A minibinder against the chromatin remodeling protein BSH

The starting design was a 76-residue minibinder that met its target with a helix, several strands and nearby loops. That target was the chromatin structure-remodeling complex protein BSH of flowering plants, possibly just one domain of it.

Target sequence: MKTVSLGAPRSSTVKFRMPTRDNLVPIRVDIEVDGQRYRDAFTWNPRDPDSEVITFAKRTAKELKLPATFVPQILQSIQGQLAEFRSYEGQEMQVKEKIMPLKIDLRVNNTTIRDQFLWDIGNLESDPEEFARTLCDDLNITDPEVGPAIAVCIREQLYERLLVRLFLL

Starting binder sequence: NEPFKKLDDKLYLVLRNLFGDKVVIEEEKYSYDKEKGRWSLYAKVRDVGEEEPYYIEIYFIERDGREFWRIYLYRR

A model of the two together, with the target as the first chain:
Amino acid sequence: MKTVSLGAPRSSTVKFRMPTRDNLVPIRVDIEVDGQRYRDAFTWNPRDPDSEVITFAKRTAKELKLPATFVPQILQSIQGQLAEFRSYEGQEMQVKEKIMPLKIDLRVNNTTIRDQFLWDIGNLESDPEEFARTLCDDLNITDPEVGPAIAVCIREQLYERLLVRLFLL
Amino acid sequence: NEPFKKLDDKLYLVLRNLFGDKVVIEEEKYSYDKEKGRWSLYAKVRDVGEEEPYYIEIYFIERDGREFWRIYLYRR
Repeated sequence: MKTVSLGAPRSSTVKFRMPTRDNLVPIRVDIEVDGQRYRDAFTWNPRDPDSEVITFAKRTAKELKLPATFVPQILQSIQGQLAEFRSYEGQEMQVKEKIMPLKIDLRVNNTTIRDQFLWDIGNLESDPEEFARTLCDDLNITDPEVGPAIAVCIREQLYERLLVRLFLL
Repeated sequence: NEPFKKLDDKLYLVLRNLFGDKVVIEEEKYSYDKEKGRWSLYAKVRDVGEEEPYYIEIYFIERDGREFWRIYLYRR
């Protein structure tokens, strides 16, 4: 048993980006046309060419057998979210020694997953995808859709936190 | 020995964020899970002047030059 003295958290300033090793933007799509619905969540590298968004939208509609009317809506949804993220590039953000609680409460197919943990948002080498994989391994979850869903959920909470800090400062 | 130092550094980062100027560390246990290649820290801590503790668990894996962390905080 010991009493220890603590210092103040340290900070630094960097250009705006996701606070993880890979600068992957969380994308969430929820589109309904004529009683059909497409919902999905995934990550996107903002440095990938815009032509890849078009290819993805066409491939997604084809693979899911969605009417062609979905293609422009999927495209516009992804492009809008990427444009928003890119609008913050060039701004500086403060990277603090900061611990943030994260909560996962997801249902993916027949799997319900709930977890609550702390995230070191000052660690720019952090890896939500690997975190999700190890969590699935520990819980004996074999459905390949669960890990990516967890990772996107983590990235969404990190992104939301960045936006709160950016607009309040 | 390096992994245990990294765990200790991470613990103090967590403590700086959760507590003010000082904290009481009541227990601190380090371990290594050979099967998973995972280093672990368990800490029982409390705010100075309080009786109810917090429990911190930190897990660390290093693979292919990359670090992977899991951090848990709970009370009983």

All structures and effects were computed, not measured by experiment.

Binder D21, V23 and I25, in and just before strand 1, paired backbone to backbone with target L6, V4 and K2. In strand 4, binder I71 paired likewise with target L118. The binder's helix covered target V4, L6 and I99, while its basic side chains elsewhere reached target D127, E130 and D138. This design served as the current lead until a variant outranked it.

1. R46L+R66W replaced two binder arginines. R46 in strand 2 grazed target M1, while R66 in strand 4 formed a salt bridge with target D127 and lay against the like-charged target R21. Predicted binding was much lower than for the current lead. Neither new residue kept a steady contact, so the lost bridge may have outweighed any relief from repulsion.

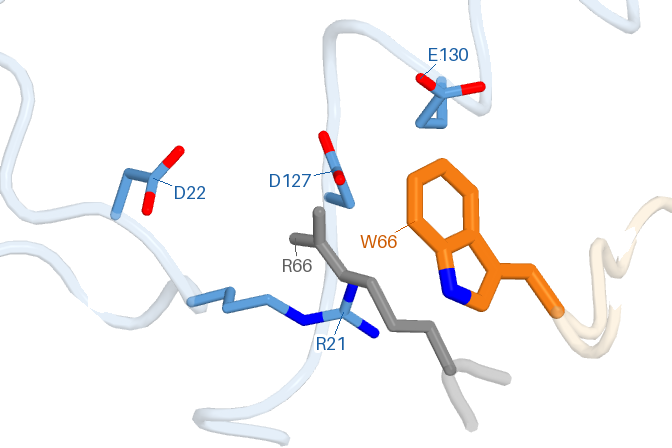
R66W is shown with target R21, D22, D127 and E130, the old side chain in gray, the new in orange and the target's residues in blue. Here and below, any dashes link polar atoms that lie close in one sampled model; the text goes by what most predictions agree on, which may be fewer bonds.

2. L15Y+R66F changed the same bridging R66 and helix residue L15, which touched target L6. The pair was a predicted setback. Y15 still met target L6 and F66 rested on target R21, but the D127 bridge disappeared, as did one between binder E28 and target K2. An aromatic ring probably could not substitute for the charge pair.

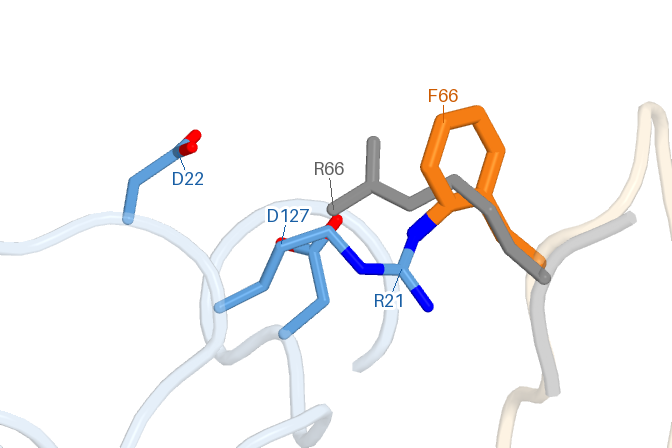
R66F is shown beside target R21, D22 and D127.

3. Y12F+I71V trimmed helix residue Y12, which lay on target V4 and L6, and I71, the partner of target L118. With these replacements, binding was expected to be far poorer. Both positions kept their partners, yet the helix lost contacts with target E97, I99 and D120. Removing a hydroxyl and a methyl group may have shifted its seating.

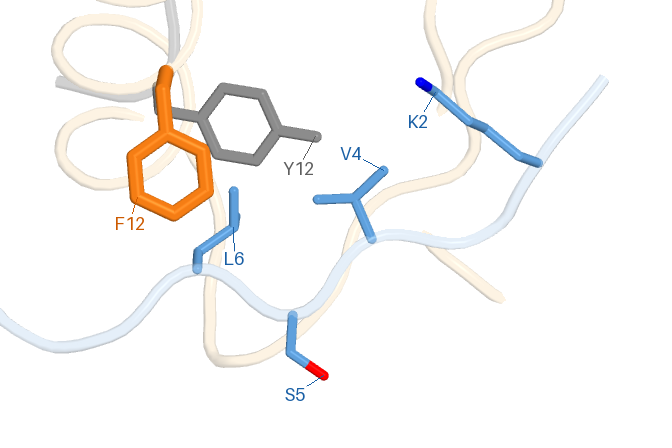
Y12F appears with target K2, V4, S5 and L6.

4. G20W+R38Y replaced a loop glycine that brushed target L6 and a strand 2 arginine that bridged to target D138. Modelled binding was weaker than that of the current lead. W20 found no lasting partner, while Y38 touched target T134 and hydrogen-bonded to D138. That neutral bond was perhaps worth less than the salt bridge, though the bulky loop residue could also have hurt.

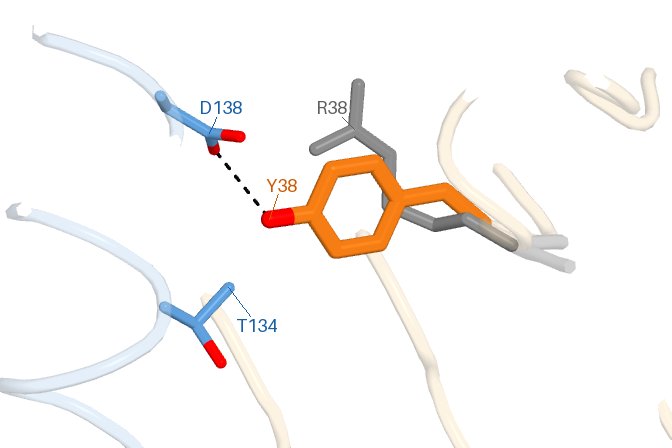
R38Y is drawn with target T134 and D138.

5. L13F+Y72W enlarged two side chains. L13 in the helix contacted target E97, I99 and D120, and Y72 in strand 4 lay along target D115, Q116 and F117, hydrogen-bonding to D115. The resulting binder was predicted to bind much worse. F13 kept its neighbours, but W72 retained only F117, and other helix contacts loosened. The larger rings may have fitted poorly.

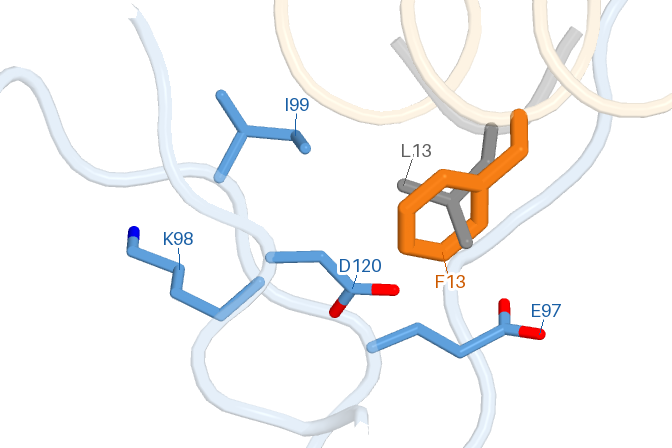
L13F is shown among target E97, K98, I99 and D120.

6. K10F+I71V replaced the helix lysine that bridged to target D120 and shortened the isoleucine against target L118. Computed binding moved sharply downward. The binder could not be placed reliably, leaving no new contacts to interpret. Losing the charge was a plausible cause, but I71V had also featured in an earlier large decline.

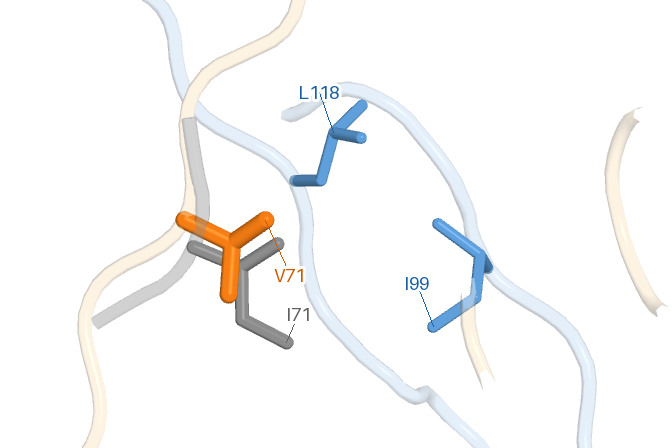
I71V appears beside target I99 and L118.

7. K10R+R66Q kept a positive charge opposite target D120 and removed the one opposite target D127. For this pair, predicted binding was much lower, and the binding geometry was uncertain. Every variant lacking R66 had fallen behind, suggesting that its charge mattered, although each carried a second replacement.

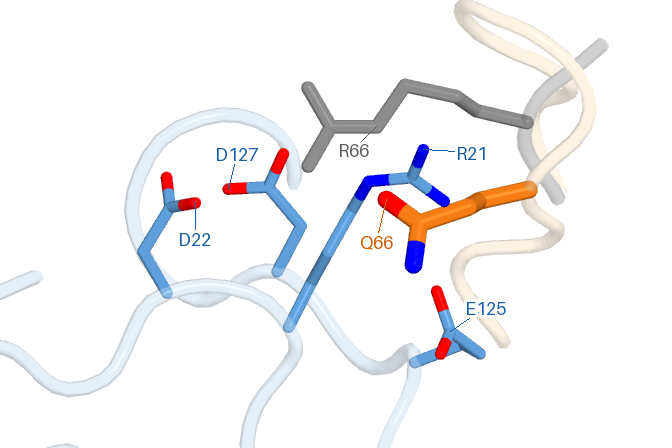
R66Q, overlaid on the earlier design's pose, is shown with target R21, D22, E125 and D127.

8. V24I+S40T added a methyl group each to V24, which touched target M1 from strand 1, and S40, a strand 2 residue with no stable target contact. This was a predicted improvement, and both replacements passed into the current lead. I24 reached target T3 as well as M1, while T40 stayed off the interface. Either the extra packing or threonine's preference for strands could have helped.

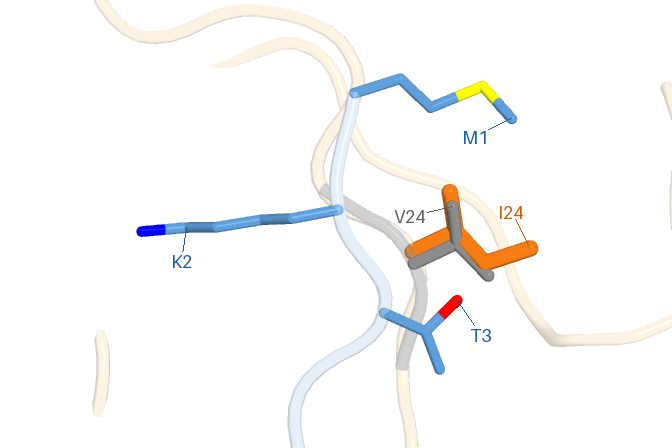
V24I is drawn with target M1, K2 and T3.

9. L13M+R46Q changed L13, now resting on target I99, and R46, at the fringe of target M1. With both made, binding was expected to be poorer. M13 touched target E97 and I99, and Q46 had no regular partner. The bridge from binder K10 to target D120 vanished, along with some packing on target T3 and L6, possibly outweighing the gains.

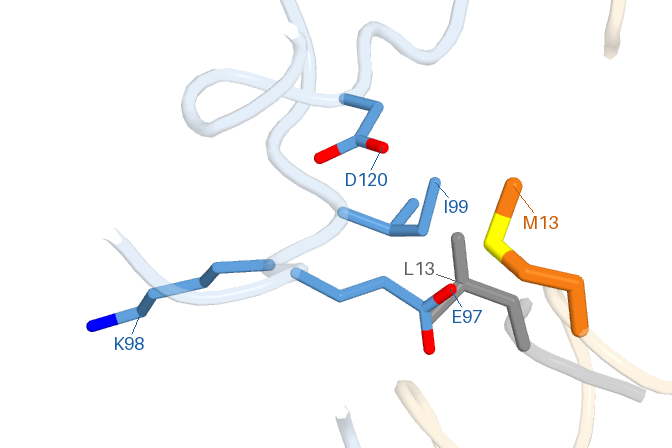
L13M appears among target E97, K98, I99 and D120.

10. R16Q+N17Q altered adjacent helix residues. R16 lay against target L6 and G7, near target R10, while N17 touched target I99 and hydrogen-bonded to its backbone. Modelled binding was far weaker than that of the current lead, and no dependable arrangement emerged. The longer amide at position 17 may have missed the backbone bond, and the arginine's packing may also have mattered.

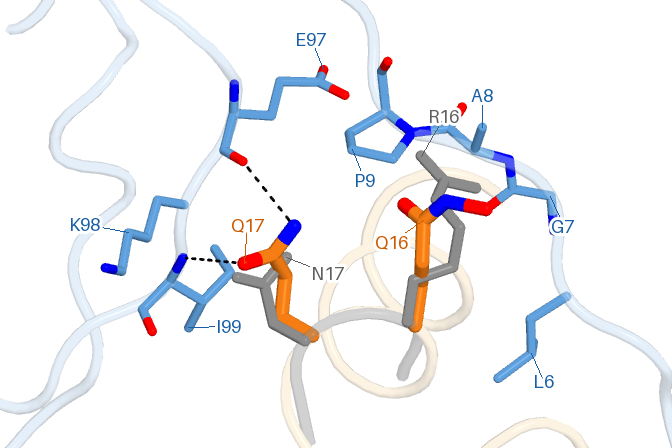
R16Q+N17Q is shown with target L6 to P9 and E97 to I99.

11. N17H+R38Q exchanged the asparagine bonded to target I99 and the arginine paired with target D138. This binder was predicted to bind worse. H17 preserved the backbone bond and packing, but Q38 lost its hold, and the bridge from binder E28 to target K2 also went. As with R38Y, the missing charge was a reasonable suspect.

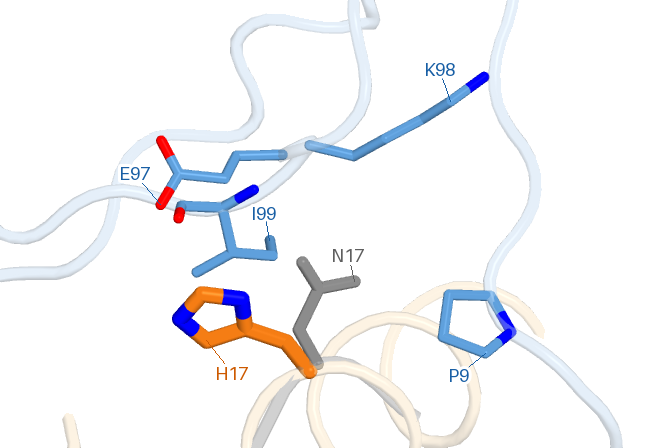
N17H is drawn beside target P9, E97, K98 and I99.

12. K22S+L73M changed K22 in strand 1, which leaned on target T3, and L73 in strand 4, which leaned on target L118. The computed direction was steeply downward. S22 only skimmed target T3 to L6, whereas M73 kept its partner. Bridges to target K2 and D120 were lost despite a new one to target D137, suggesting a less favorable seating.

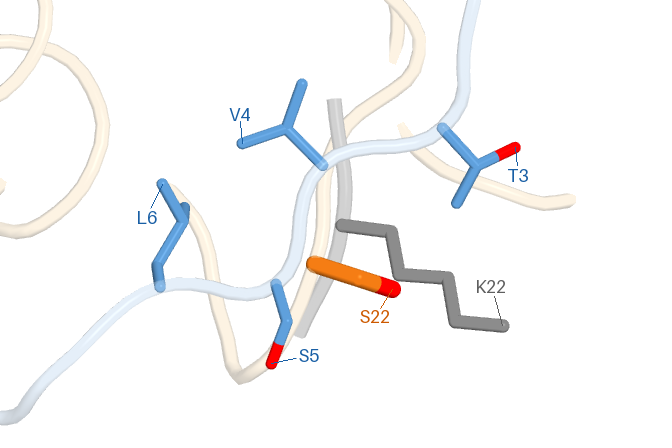
K22S appears alongside target T3, V4, S5 and L6.

13. G20P+V23Q replaced the loop glycine near target L6 and the strand 1 valine that paired with target V4 and touched L6. Predicted binding was far lower, with no trustworthy placement. Proline restricts the backbone and glutamine favors strands less than valine does, so either might have disrupted the pairing.

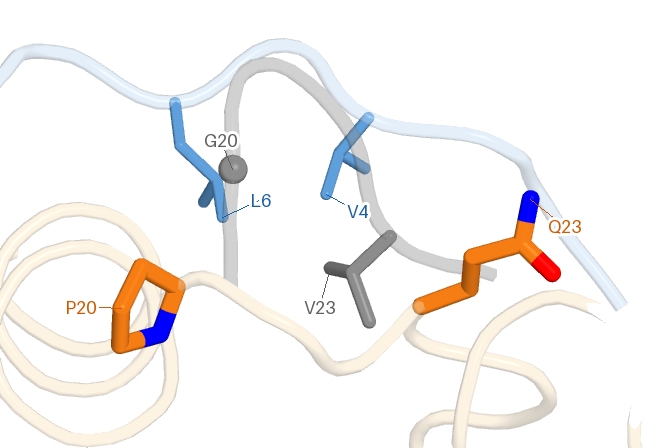
G20P+V23Q, overlaid on the earlier design's pose, is shown with target V4 and L6.

14. K22R+Y72F changed the lysine on target T3 and the tyrosine bonded to target D115. The pair was a large predicted setback. R22 still touched T3, but F72 kept only target F117, and bridges to target K2 and D120 disappeared. Since W72 had shed the same local contacts, the tyrosine hydroxyl probably helped position the ring.

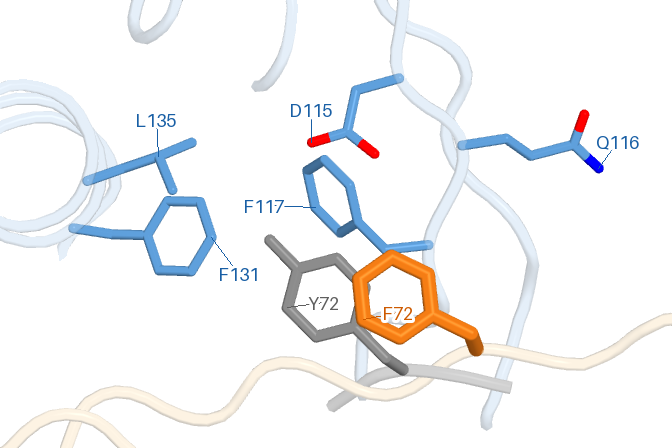
Y72F is drawn with target D115, Q116, F117, F131 and L135.

15. G20S+I61D altered two peripheral residues: G20 brushed target L6, and I61 in strand 3 grazed target T134. With these replacements, binding was expected to be better, and the variant became the current lead. Neither new residue held a steady target contact, so the contacts did not explain the gain.

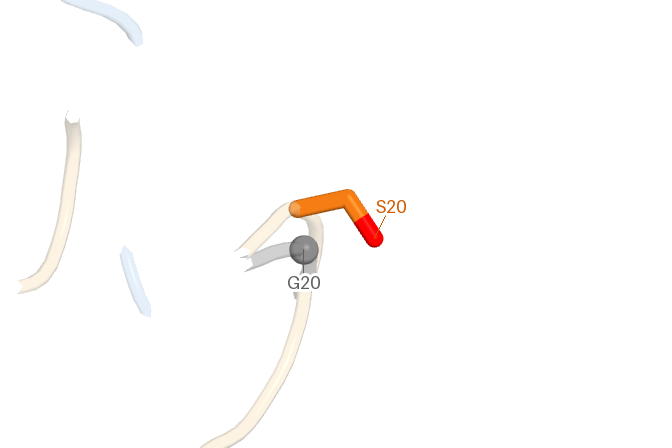
G20S is shown with no target residue near enough to draw.

16. L13D+N17Q changed L13, which touched target E97 and I99, and N17, which touched target K98 and bonded to the I99 backbone. Modelled binding was weaker than that of the current lead. D13 sat near the like-charged target D120, while Q17 touched target P9, E97 and I99 without the backbone bond. Repulsion and the missing bond were both plausible costs.

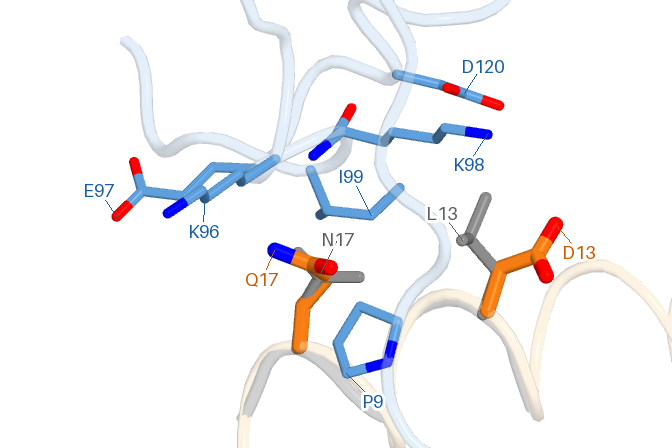
L13D+N17Q appears with target P9, K96, E97, K98, I99 and D120.

The best design overall was variant 15, carrying G20S+V24I+S40T+I61D. Its predicted binding was far better than that of the starting design, and its interface was modelled with confidence.

Final binder sequence: NEPFKKLDDKLYLVLRNLFSDKVIIEEEKYSYDKEKGRWTLYAKVRDVGEEEPYYIEIYFDERDGREFWRIYLYRR

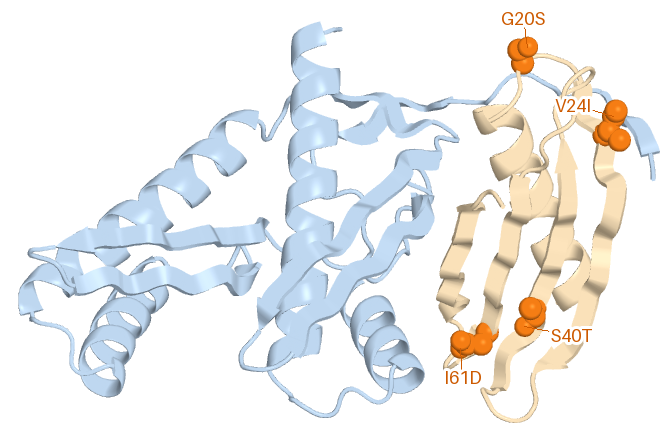
The final complex is shown with the target in pale blue, the binder in pale orange and the side chains that differ from the start as orange spheres.

The predictions favored a binder that kept both backbone pairings: D21, V23 and I25 along target K2 to L6, and I71 against target L118. On the helix, they favored Y12 and L15 over target L6, leucine at position 13 against target I99, and a side chain at 17 able to bond to the I99 backbone. Binder position 72 appeared to need tyrosine, offering a ring to target F117 and a hydroxyl to target D115. Positive charges at binder positions 10, 38 and 66 suited target D120, D138 and D127, respectively.

Because replacements always came in pairs, these preferences remained inferences. The predictions argued against trading salt bridges for aromatic or neutral groups, placing an acid near target D120, or disturbing the paired strand residues. The predicted gains came from modest changes at or beyond the rim that left the central contacts in place.